Student: The target is a DUF4326 domain-containing protein from unclassified Caudoviricetes.

Target sequence: MTAKGRVLNMKRDGYPADAVCIDRGTAYGNPYVIGVHGKTRDEVCDLHMEYARKRAAENPAWLEYLRGKDIVCYCKPKRCHGDNYTILLYGDAS

Starting binder: SSDEEELEIVVYGIEEYGEEAPDYTPEMRAEVKRLAAIAKKGGPEGKKALKELKKILLKLAKYAQ

Here is the predicted structure of the unmutated complex.
Amino acid sequence: MTAKGRVLNMKRDGYPADAVCIDRGTAYGNPYVIGVHGKTRDEVCDLHMEYARKRAAENPAWLEYLRGKDIVCYCKPKRCHGDNYTILLYGDAS
Amino acid sequence: SSDEEELEIVVYGIEEYGEEAPDYTPEMRAEVKRLAAIAKKGGPEGKKALKELKKILLKLAKYAQ
Repeated sequence: MTAKGRVLNMKRDGYPADAVCIDRGTAYGNPYVIGVHGKTRDEVCDLHMEYARKRAAENPAWLEYLRGKDIVCYCKPKRCHGDNYTILLYGDAS
Repeated sequence: SSDEEELEIVVYGIEEYGEEAPDYTPEMRAEVKRLAAIAKKGGPEGKKALKELKKILLKLAKYAQ
């Protein structure tokens, strides 16, 4: 039984010992900024999805490092680029 | 017209990330309001204020997302 990693919010859920931070200080941050690259959270998350697809295709290990681990952001329950990692890792939408 | 739209989008981004960022203080929020009023007037001072607002946006975005 392999646990599926969750997308957690630091303020709501804390920071479990094995979780990976996905903020912009890490290799898993969203490079697209509301007010700079897009007008809305949806736009920058959509841009991130295409970016993440390409990066994972070029270096699968980068994405596979997250498999089975909780990932932590500050966004949830709002839409978050962490949701894109869940989709890419576990096949929730293709 | 696009300058006014850009200001609105930048301020929106600041407020979105500010809700999440642990370092978005009441003092910084007040500075954002001050700079936004200057930026709305336009001209050289308005352009300078918009640049400062973008610096605040990127700071908040770095730690919020």

Tutor: All structures and binding outcomes here are predictions, untested by experiment.

Student: The binder's Y12, in helix 1, rests against the target's I34. What does Y12E do?

Tutor: Predicted affinity is lower, so the starting design remains the incumbent. The variant cannot be placed reliably on the target. A charged glutamate is probably a poor substitute for an aromatic ring covering a hydrophobic side chain.

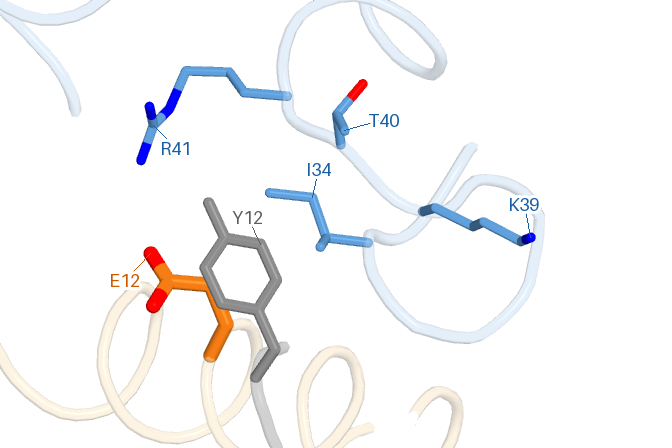
Y12E near target I34 and R41, with the old side chain gray, the new one orange and target residues blue. Dashes in these pictures mark polar contacts in a single prediction; the text follows the consensus of the predictions, so the two can differ.

Student: I9, in the same helix, touches target G35 and K39. How about I9T?

Tutor: Predicted affinity is about the same, and the incumbent stays. Threonine keeps the K39 contact and loses G35, suggesting that this position need not reach the glycine.

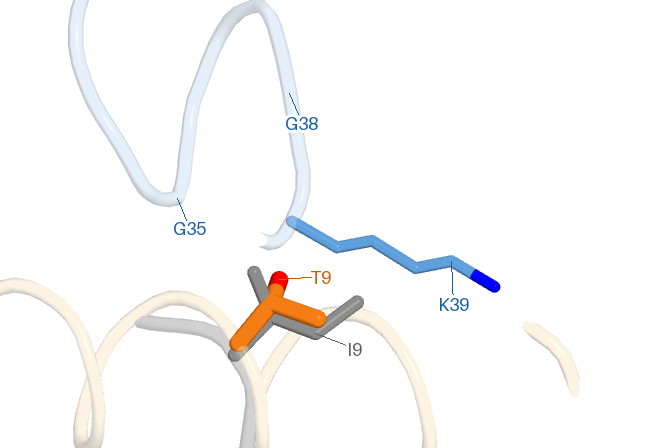
I9T beside target G35 and K39.

Student: In helix 3, L57 lies against target V33 and G35. What happens with L57R?

Tutor: This design is expected to be a weaker binder, and its pose is uncertain. The nonpolar patch likely suits leucine better than a long, charged arginine.

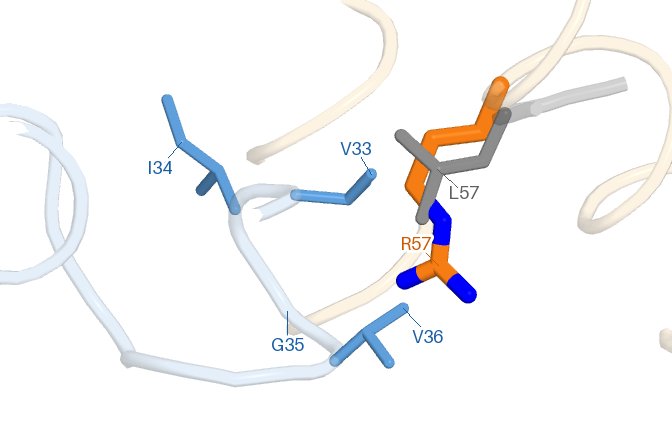
L57R with target V33, I34, G35 and V36.

Student: Next is I9A/Q65E. I9 touches target G35 and K39, while the binder's terminal Q65 contacts target C75 and H81 and pairs backbones with R24.

Tutor: Predicted affinity is higher, making this the incumbent. A9 touches only K39. E65 keeps glutamine's contacts and adds salt bridges to target R24 and R41, plus a hydrogen bond to N30. Charge pairing is a plausible reason, though this design cannot separate the two mutations.

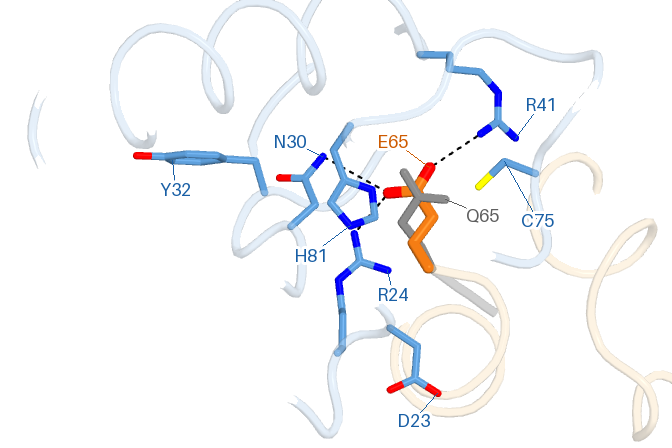
Q65E among target R24, N30, R41, C75 and H81.

Student: A64, in the binder's tail, only grazes target Y74 and C75. What about A64P?

Tutor: Predicted affinity hardly moves, so alanine stays. Proline settles against target D23 and Y74, while the binder's E65 loses its hydrogen bond to N30. The gain and loss may cancel.

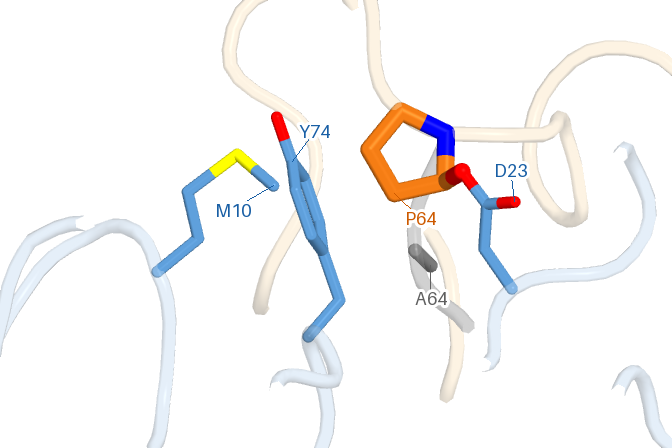
A64P near target D23 and Y74, with the old binder laid onto the new pose.

Student: E5, in helix 1, forms a salt bridge with target K39. How does E5I fare?

Tutor: A weaker binder is expected. Isoleucine still touches K39, and the binder's Y17 gains a hydrogen bond to target R24, but apparently neither makes up for the missing charge pair.

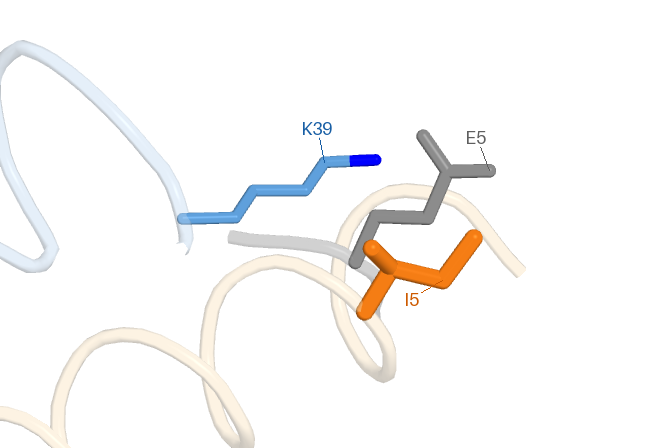
E5I beside target K39.

Student: Back to A64 and its faint contact with target Y74 and C75. What does A64V give?

Tutor: It is expected to be a stronger binder and becomes the incumbent. Valine sits against Y74, plausibly giving the ring more nonpolar surface, although proline reaches it too without benefit. Elsewhere, binder E20 gains a salt bridge to target K11, and E65 loses its bonds to R24 and a hydrogen bond to N30. The contacts explain this result only partly.

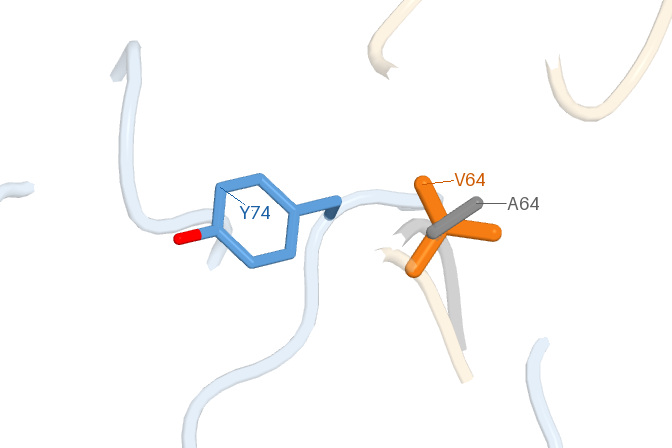
A64V beside target Y74.

Student: E19, in helix 1, makes a salt bridge with target K78. And E19W?

Tutor: Expected binding is similar, and the incumbent stands. Tryptophan merely brushes target K11 and K78. Binder E20 switches its salt bridge from K11 to R41, and E65 picks up target C73, which may offset the lost bridge.

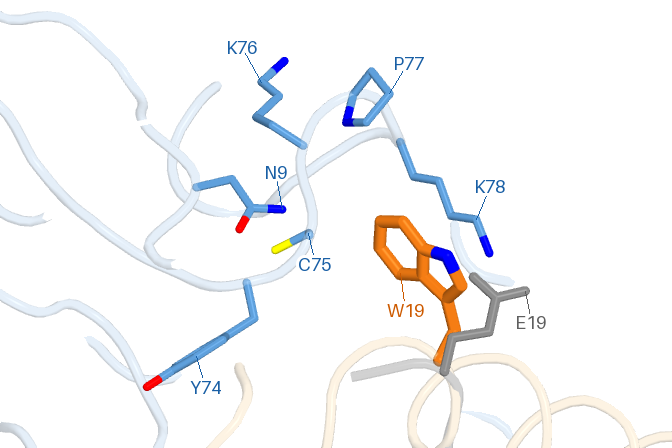
E19W near target Y74, C75 and K78.

Student: The tail's Y63 has only glancing contact with target D23 and Y74. What follows from Y63Q?

Tutor: Predicted affinity is lower. Glutamine finds no lasting partner, and binder E65 trades its backbone hydrogen bond to target H81 for one to R24. The ring may help position the tail despite touching little itself.

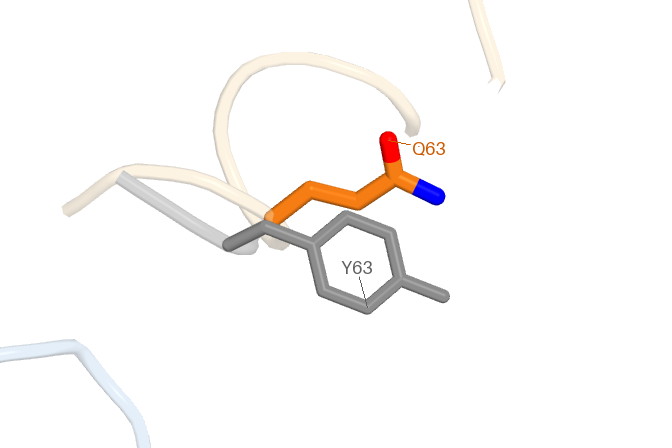
Y63Q, with no target residue close enough to be drawn.

Student: E65 now bridges to target R41, touches C75 and bonds through its backbone to N30 and H81. What if E65Q restores the glutamine?

Tutor: That is expected to be a weaker binder. Q65 hydrogen-bonds to target R24, N30 and H81 but lacks the R41 salt bridge, and binder E20 loses its bridge to K11. With position 65 changed alone, the result suggests that its negative charge matters.

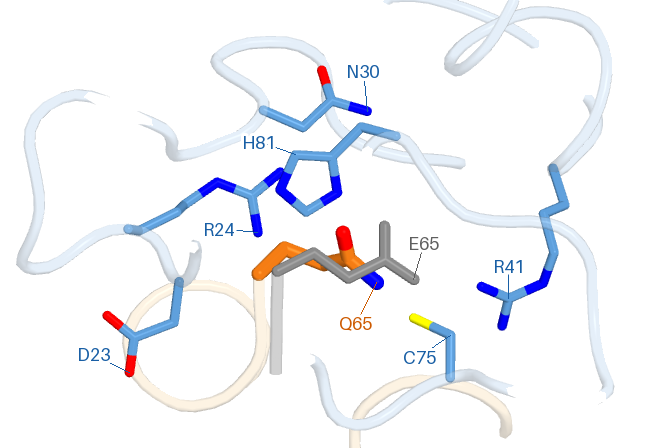
E65Q among target R24, N30, R41 and H81.

Student: A9 rests on target K39. How does A9L compare?

Tutor: It has lower predicted affinity, so alanine is kept. Leucine still touches just K39. Binder E20 exchanges its K11 salt bridge for bridges to R41 and K78, and binder P22 meets target Y74. These contacts give no clear explanation.

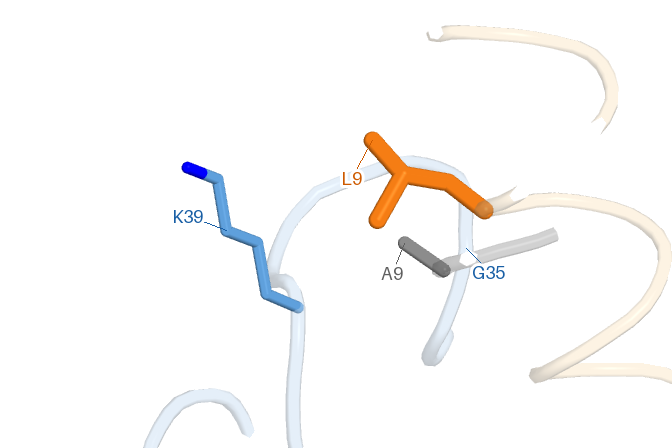
A9L beside target G35 and K39.

Student: In the incumbent, P22 sits in the loop after helix 1 with no consistent target contact. What about P22Y?

Tutor: Predicted affinity is higher, and this design takes over as incumbent. Tyrosine lies against target K11 and Y74, and the backbone of binder A21 gains a hydrogen bond to K11. Binder E20 moves its salt bridge from K11 to R41, while E65 adds contact with C73. The ring probably extends the interface by covering the lysine's aliphatic stem and the target's tyrosine.

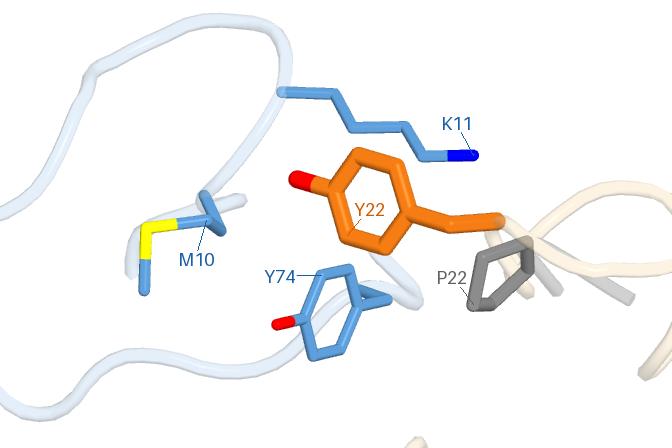
P22Y with target M10, K11 and Y74.

Student: Here E65 has its salt bridge to target R41, contacts with C73 and C75, and backbone bonds to N30 and H81. What does E65Q do in this setting?

Tutor: Predicted affinity is far lower. Glutamine keeps C75 and both backbone bonds and touches R24, but loses R41 and C73. Binder Y17 also loses its hydrogen bond to R24. Again, a neutral amide seems unable to replace a carboxylate beside arginine.

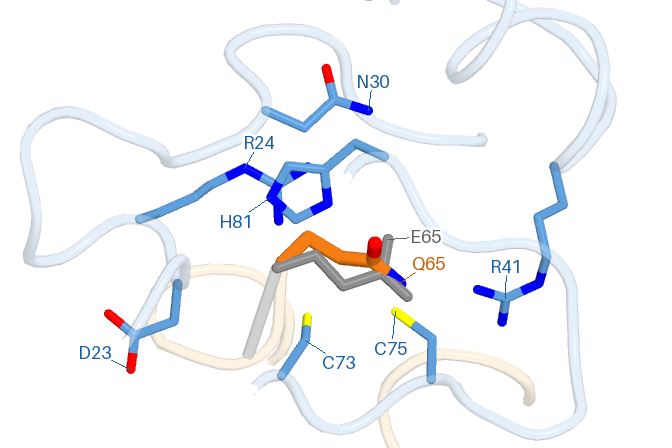
E65Q among target R24, N30, R41, C73, C75 and H81.

Student: E5 still pairs with target K39. What happens with E5D?

Tutor: There is no real change in predicted affinity, so glutamate stays. Aspartate preserves the salt bridge. Taken with E5I, this suggests that charge matters more here than length.

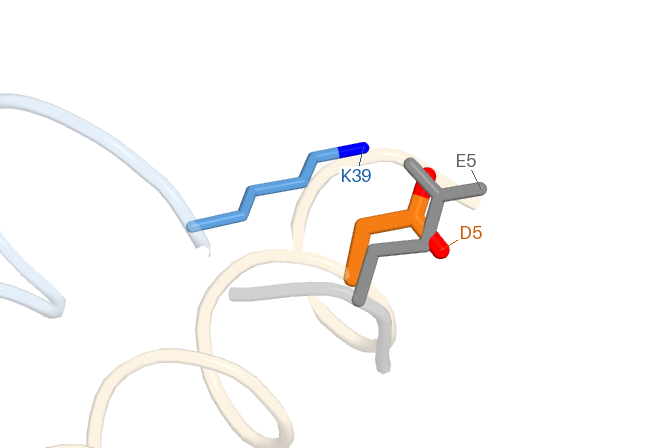
E5D beside target K39.

Student: L58, in helix 3, leans on target V33. How about L58F?

Tutor: It is expected to be a much weaker binder, with no dependable pose. Phenylalanine is hydrophobic too, so the likely problem is fitting a larger, rigid ring into leucine's place.

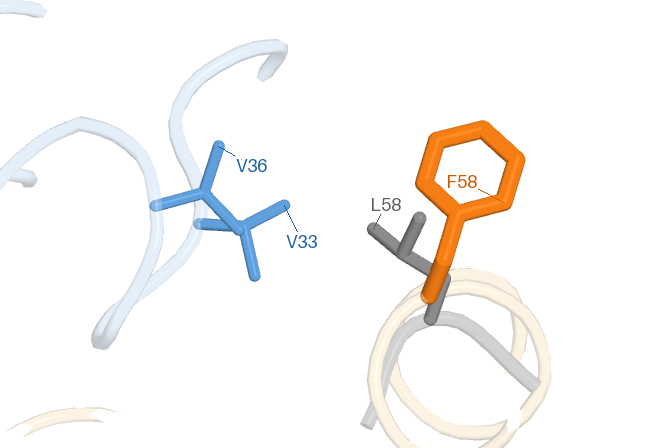
L58F near target V33 and V36, with the variant laid onto the earlier design's pose.

Student: Y63 now rests against target G25. What does Y63F do?

Tutor: Predicted affinity is essentially unchanged, and tyrosine stays. Phenylalanine only skims target D23, G25 and Y74. Since glutamine does worse, the ring appears useful and the hydroxyl dispensable.

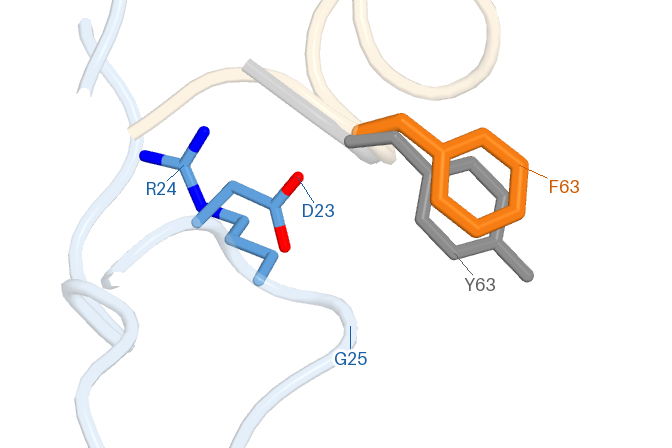
Y63F near target D23, R24 and G25.

Student: E20, at the end of helix 1, bridges to target R41, touches Y74 and bonds through its backbone to K11. And E20I?

Tutor: Predicted affinity is lower. Isoleucine retains the K11 bond and Y74 contact but cannot pair with R41. The binder's A21 also loses its bond to K11, and Y22 and V64 both come off Y74. The salt bridge may hold this whole region in place.

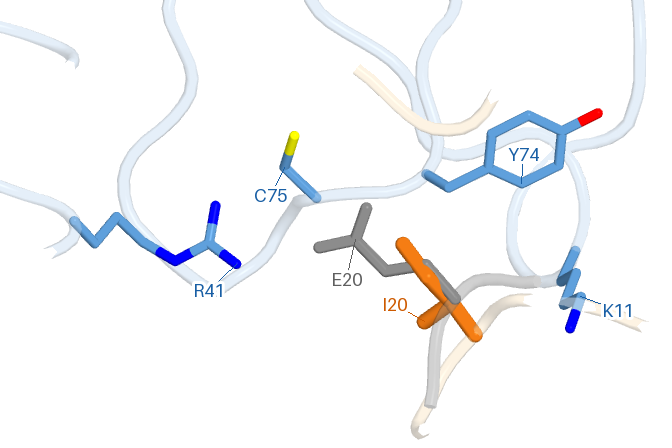
E20I among target K11, R41, Y74 and C75.

Student: Which design is best overall?

Tutor: The incumbent carrying I9A/P22Y/A64V/Q65E. Its modelled interface is confident, and its predicted affinity is far higher than the starting design's.

Final binder: SSDEEELEAVVYGIEEYGEEAYDYTPEMRAEVKRLAAIAKKGGPEGKKALKELKKILLKLAKYVE

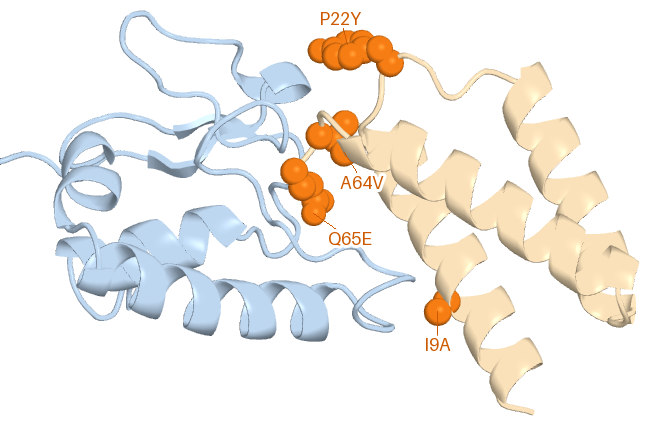
The final complex, with the target pale blue, the binder pale orange and side chains that differ from the start as orange spheres.

Student: So what does this target want from a binder?

Tutor: The predictions favor acidic side chains facing its basic ones: binder E20 and E65 at target R41, and glutamate or aspartate at position 5 for K39. The bridge from binder E19 to K78 seems less important.

They also favor well-fitted hydrophobic cover for target V33, I34 and G35, supplied by binder Y12, L57 and L58. Binder E16 and Y17 contact that patch too, but their contributions are untested. Around target Y74, the preferred binder residues are tyrosine at 22 and valine at 64, with an aromatic ring at 63 in the tail. Alanine suffices at 9.

The changes to avoid, by these predictions, are putting charge at 12 or 57, removing it from 5, 20 or 65, dropping the ring at 63, and adding bulk with leucine at 9 or, especially, phenylalanine at 58.